How does a binder grip a surface that mixes acidic side chains, exposed strand backbone and a small hydrophobic patch? Polar groups give up water when they are buried and need new partners, while nonpolar groups need a close fit. A nanobody meets this problem on the target here, an adaptor protein ClpS core domain-containing protein from Cytophagales. All structures and outcomes are computed predictions, and no binding is measured.

Target sequence: MQTIYANQKALPSRKQLTETLIETITESEEQLDASLERELVLFKDEKNELDYIINTLIQVCKLSSGDAFDVVSEANAKGHSTITTGTFNELKPLRKGVCDKNIWVEIL

Starting nanobody: QVQLVESGGGLVQAEGSLRLSCLVSGDVYGFYTLGWYRQAPGKQREFVARIGFTGGLYYADSVRGRFTISKDNSKKTLYLQMGSLQPEDTAVYYCRLSGRREYWGQGTQVTVSS

This is the structural model for those sequences.
Amino acid sequence: MQTIYANQKALPSRKQLTETLIETITESEEQLDASLERELVLFKDEKNELDYIINTLIQVCKLSSGDAFDVVSEANAKGHSTITTGTFNELKPLRKGVCDKNIWVEIL
Amino acid sequence: QVQLVESGGGLVQAEGSLRLSCLVSGDVYGFYTLGWYRQAPGKQREFVARIGFTGGLYYADSVRGRFTISKDNSKKTLYLQMGSLQPEDTAVYYCRLSGRREYWGQGTQVTVSS
């Protein structure tokens, strides 16, 4: 049963997912318009407690507790989840605040 | 539950003005971006203007200098002041809120006659 479940919900490795998303960012940056929207994305985290991540998203990103729970749950289930959107300059301090807490996020 | 309702569309003569409004109902948490998009018949939906959550204003080149985006947080309303309107501005205009989730209004028709 675990093997069937894993195959049906197979997630790329953290390295593969990061490499895929970096390639997407690189192509988007070549066509970046200041009007274009970027995403701040939380990645699945295997080392931090879920409540720690949830509280960080509430504190730094000002999510409601429900939205923070949903983001973390979705990242666990699908490997990643969108925290919010904005321009690169708007997302940069949010990324820093979350990354300073040892939580894997990227601007895509 | 967040909902967006546009108003203020209508028929206007070329070189005229209109102001669109978008009422944001419901509680929106976190950082989010507000904007206007439009879609003319037979064309893809296109960006018009955006207010970022740090207050930055962005405009499509085709409307820069003619349109002004603004918001009034006390009224939970996004505005688009459209001046020097041309027939090419004829479209359905949509309000958009984007953050954790994306929300669209139903659209309001703007028709500019020559």

Numbering is sequential along each chain and follows no antibody scheme. Each variant is made from the working design, the best so far, and compared with it.

## Variant 1

Problem: In the binder's CDR2 loop, Y58 rests against target A34, S35 and T87, while S98 in CDR3 hydrogen-bonds to target E37 and T85. What does Y58A/S98N do?

Solution: The pair is predicted to stabilize the complex and enters the working design. A58 has no lasting contact, while N98 keeps the bond to E37 and packs against T85. The longer amide may fit better between these polar residues, though neither edit is tested alone.

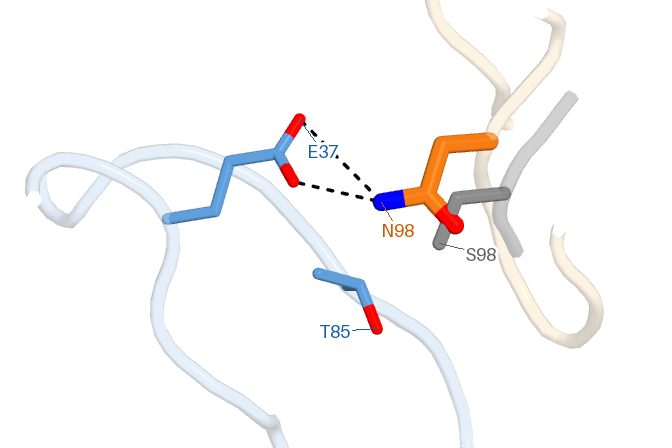
S98N beside target E37 and T85, with the old side chain gray, the new one orange and target residues blue. Only one of the repeated predictions is pictured each time, with dashes for its possible hydrogen bonds; the text follows the consensus of the predictions, so the two can differ.

## Variant 2

Problem: F31 in CDR1 lies against target C61, K62 and L94, and G99 in CDR3 pairs its backbone with target T85. How does F31L/G99L fare?

Solution: It is predicted to destabilize the complex and is dropped. L99 keeps the backbone pairing, but L31 misses C61, and binder G30 loses its backbone bond to K62. Leucine may fill the patch less well than a ring, and bulk at 99 may add strain.

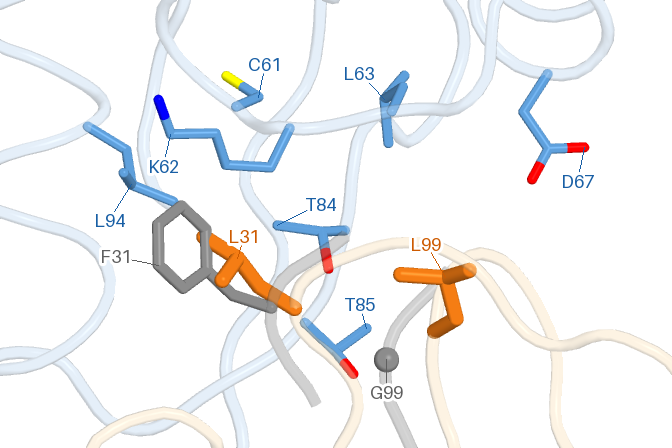
F31L/G99L with target C61, K62, T84, T85 and L94.

## Variant 3

Problem: G52 in CDR2 grazes target E90, and R96 in CDR3 forms a salt bridge with target E37. What follows from G52L/R96H?

Solution: Destabilization is predicted, so the working design stands. L52 gains packing against target T87 and E90, but H96 hardly reaches E37, and binder R50 loses its salt bridge to E90. Histidine, shorter and mostly neutral, is probably a poor replacement for arginine beside a carboxylate.

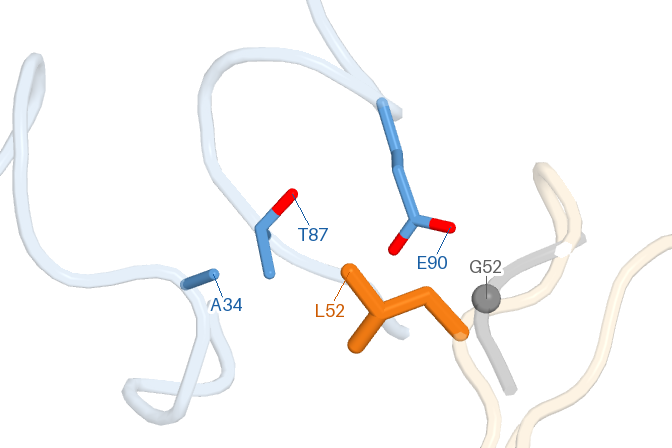
G52L near target A34, T87 and E90.

## Variant 4

Problem: Binder F31 covers target C61, K62 and L94, while A58 has no regular partner. What happens with F31L/A58Y?

Solution: These edits are predicted to destabilize the complex and are set aside. Y58 reaches target A34, but the C61 contact and the bond from binder G30 to target K62 vanish again, and binder R50 loses its salt bridge. The repeated CDR1 losses suggest that the F31 ring helps seat that loop.

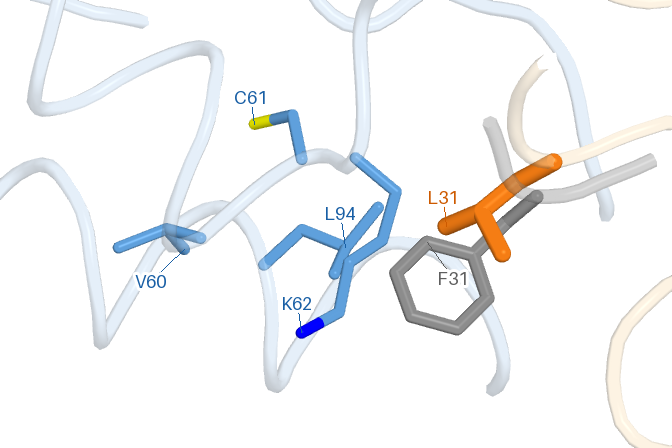
F31L among target V60, C61, K62 and L94.

## Variant 5

Problem: Binder N98 bonds to target E37 and leans on T85, the strand residue whose backbone pairs with binder G99. What is the effect of N98Y/G99Q?

Solution: The prediction is a strongly destabilized complex, and neither edit is kept. The nanobody cannot be placed reliably, so its new contacts are unknown. Two larger side chains may hold CDR3 away from the target strand.

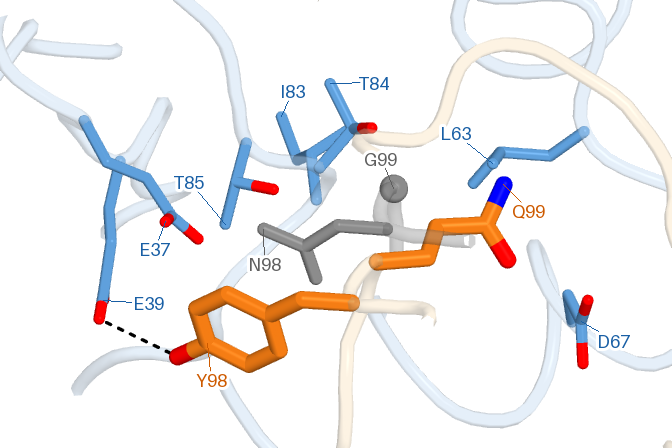
N98Y/G99Q with target E37, I83, T84 and T85.

## Variant 6

Problem: Binder G52 only brushes target E90, and N98 contacts target E37 and T85. How does G52M/N98S compare?

Solution: It is predicted to destabilize the complex greatly and is discarded. M52 packs against E90, and S98 bonds to T85 but not E37. Losing that bond or crowding CDR2 may contribute, but the contacts hardly explain so large an effect.

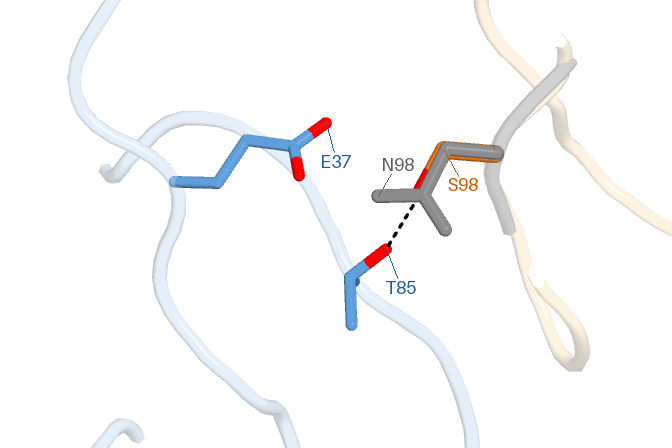
N98S beside target E37 and T85.

## Variant 7

Problem: F53 in CDR2 packs against target E90 and L94. R100 in CDR3 lies along target D67 and V71 and bonds to T82 and T84. What does F53H/R100H bring?

Solution: The two histidines are predicted to destabilize the complex and are not retained. The binder shifts, H53 keeps only its backbone bond to E90, H100 loses T84, and binder G99 parts from target T85. The smaller side chains may be unable to keep the loops aligned.

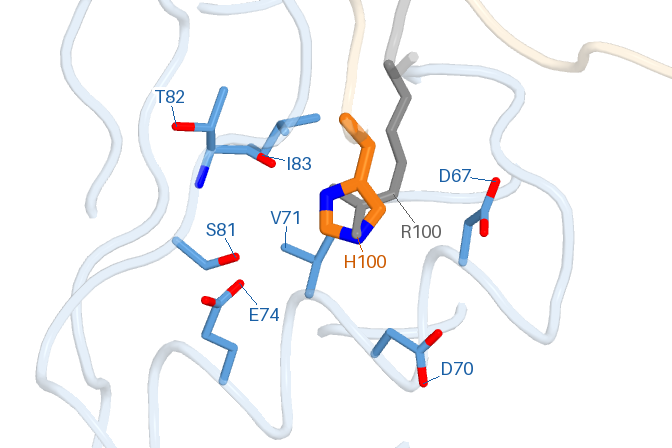
R100H with target D67, D70, V71, E74 and T82.

## Variant 8

Problem: Y59 in CDR2 has no consistent target contact, while the G99 backbone bonds to target T85. Where does Y59W/G99S lead?

Solution: The complex is predicted to be destabilized, leaving the working design unchanged. W59 finds no partner and S99 keeps the bonds to T85. Binder N98 trades packing on T85 for a hydrogen bond, and binder R100 leaves target D67. Even a small side chain at 99 may disturb its neighbours.

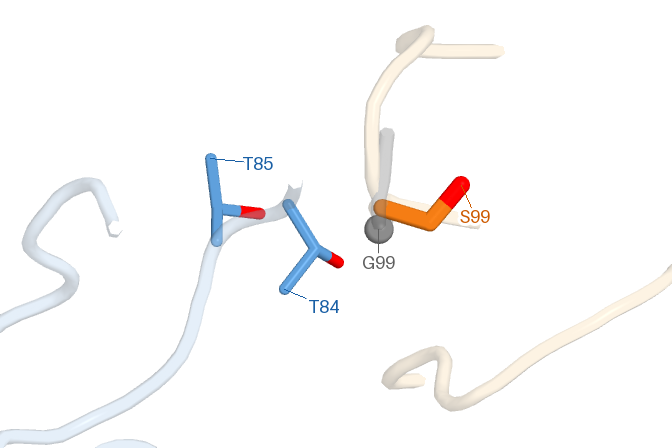
G99S next to target T84 and T85.

## Variant 9

Problem: Binder G30 and G99 pair with the backbones of target K62 and T85, respectively. What comes of G30L/G99N?

Solution: A large destabilization is predicted, and both glycines stay. No dependable arrangement of the complex emerges. Glycine permits close approach and unusual backbone angles, which one or both loops may need.

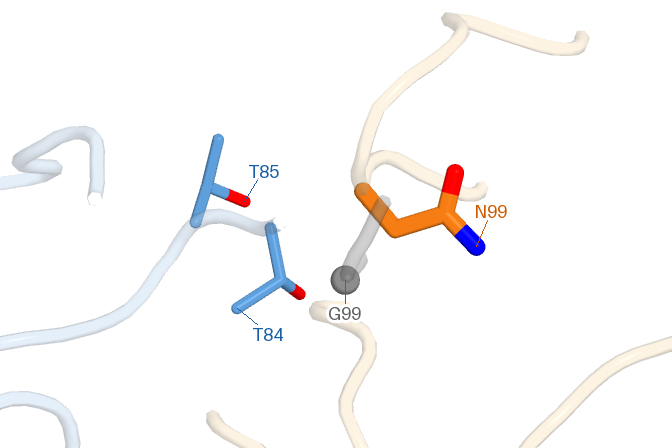
G99N with target T84 and T85.

## Variant 10

Problem: Neither A58 nor Y59 in the binder's CDR2 holds a contact with the target. What does A58Y/Y59D do?

Solution: Predicted stability is about the same, so the working design is kept. Y58 touches target A34, and binder T54 gains hydrogen bonds to target E90 as binder R50 loses its salt bridge there. These changes may cancel, and the result hints that F31L is the costly edit in variant 4.

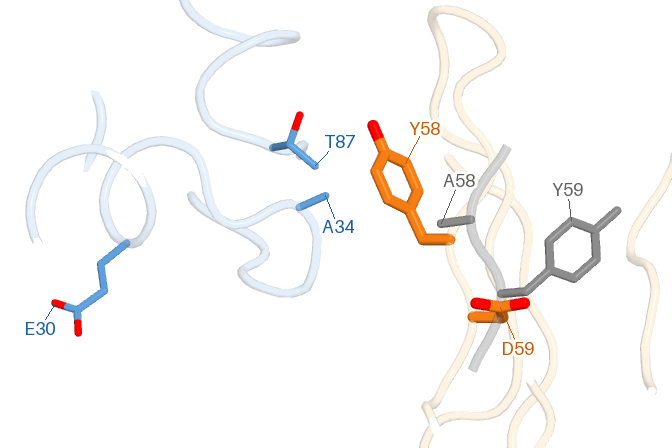
A58Y/Y59D near target E30, A34 and T87.

## Variant 11

Problem: Binder G30 bonds to the backbone of target K62, and F53 rests on target E90 and L94. How does the complex respond to G30S/F53Y?

Solution: This pair is predicted to destabilize it and is left out. S30 touches target L63 but loses the K62 bond, while Y53 adds a bond to the E90 backbone and leaves L94. The new polar contact apparently does not repay these losses.

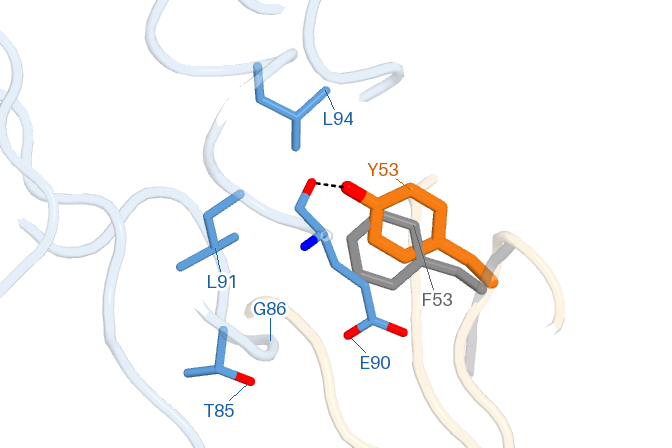
F53Y beside target E90, L91 and L94.

## Variant 12

Problem: Binder F53 meets the target helix at E90 and L94, and R100 spans target D67, V71, T82 and T84. What about F53I/R100Q?

Solution: The edits are predicted to destabilize the complex severely and are rejected. The binder's placement is too uncertain to read contacts. Removing both a flat ring and a positive charge near acidic residues may loosen two loops at once.

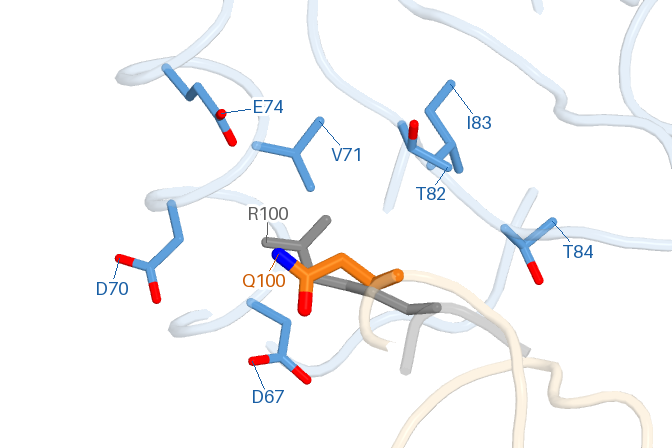
R100Q with target D67, D70, V71, E74, T82 and T84.

## Variant 13

Problem: R50 in CDR2 forms a salt bridge with target E90, while binder Y59 lacks a steady partner. What results from R50Y/Y59L?

Solution: The prediction is destabilization, so neither edit carries forward. Y50 packs against target A34, E37 and T87 and hydrogen-bonds to E90. A neutral ring may suit this acidic area less than arginine despite the added contacts, although variant 10 loses the same bridge at no net cost and Y59L may contribute.

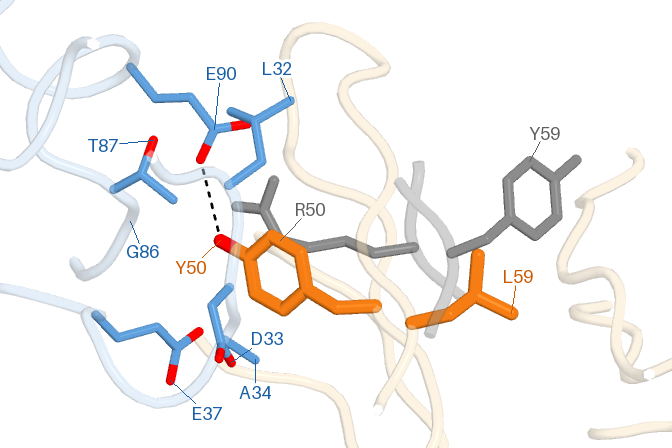
R50Y/Y59L among target A34, E37, T87 and E90.

## Variant 14

Problem: In the working design, CDR2 residues T54 and G56 make no persistent contact with the target. How does T54N/G56D fare?

Solution: It is predicted to stabilize the complex, and both edits join the working design. N54 packs against target E90, D56 has no steady partner, and binder F31 loses its backbone bond to target T84. The contacts explain little, but asparagine and aspartate are common in turns and may favor a useful loop shape.

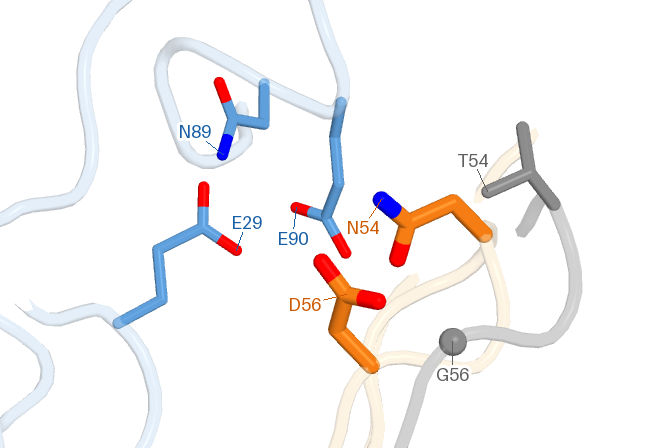
T54N/G56D near target E29, N89 and E90.

## Variant 15

Problem: In CDR1, Y29 leans on target S64, and T33 only skims target E37 and E90. What is the effect of Y29F/T33S?

Solution: Stabilization of the complex is predicted, and this variant becomes the working design. F29 keeps the S64 contact without a hydroxyl, and S33 hydrogen-bonds to E37. Lacking threonine's methyl group, serine may turn more freely toward the carboxylate, though either edit could supply the gain.

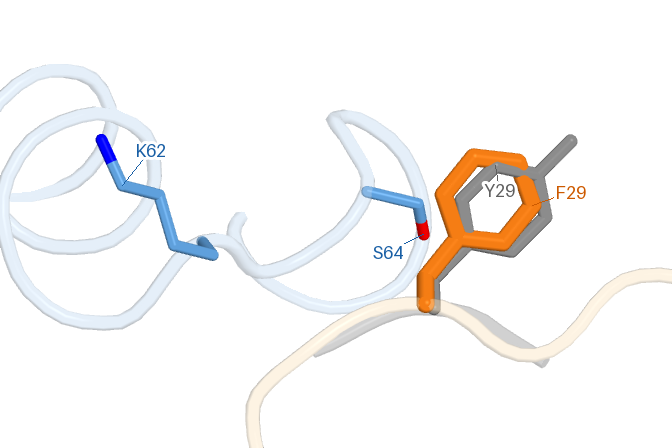
Y29F beside target K62 and S64.

## Variant 16

Problem: Binder G30 pairs with the backbone of target K62, and R50 now forms salt bridges with both target E37 and E90. What does G30E/R50Y do?

Solution: It is predicted to destabilize the complex sharply and is dropped. The binder shifts, E30 holds no contact, and CDR1 loses its packing on target C61, S64 and L94. Y50 lies against target L36, E37 and T87 and bonds to E90. Replacing the glycine and making the binder more negative beside an acidic surface may both be costly.

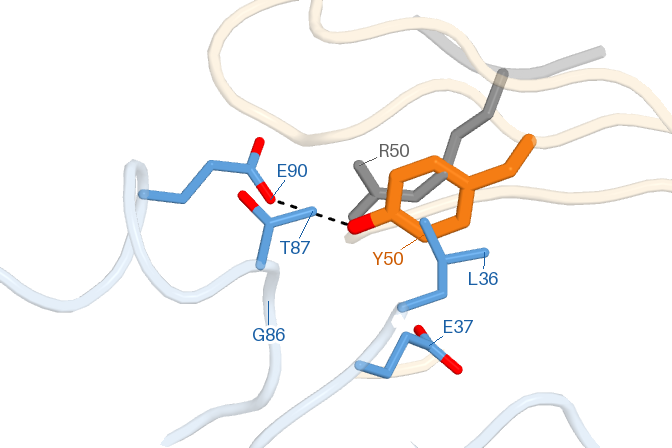
R50Y with target L36, E37, T87 and E90.

## What the target wants

The best design overall is variant 15, which carries Y29F/T33S/T54N/G56D/Y58A/S98N and is predicted to form a far more stable complex than the starting nanobody.

Final sequence: QVQLVESGGGLVQAEGSLRLSCLVSGDVFGFYSLGWYRQAPGKQREFVARIGFNGDLAYADSVRGRFTISKDNSKKTLYLQMGSLQPEDTAVYYCRLNGRREYWGQGTQVTVSS

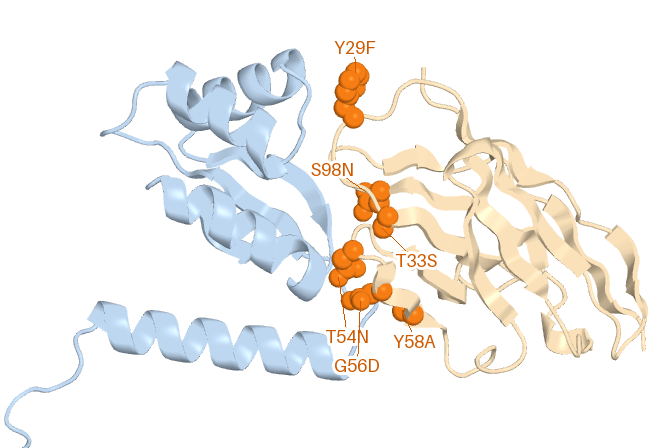
The whole final complex, with the target pale blue, the binder pale orange and side chains that differ from the start as orange spheres.

The predictions favor positive charges and hydrogen-bond donors facing the target's acids. Target E37 is met by binder S33, R50, R96 and N98, target E90 by binder R50, F53 and N54, and target D67 by binder R101. They also favor phenylalanine at binder positions 31 and 53, both against target L94, with F31 reaching target C61. Glycine is preferred at 30 and 99, where the binder's backbone pairs with target K62 and T85, and arginine at 100 bonds to the target strand at T82 and T84.

The predictions argue against adding side chains at binder positions 30 and 99, adding bulk at 52, replacing F31 or F53, or removing the arginines at 50, 96 and 100. Position 58 appears more tolerant. Because every variant carries two edits, each of these preferences remains an inference.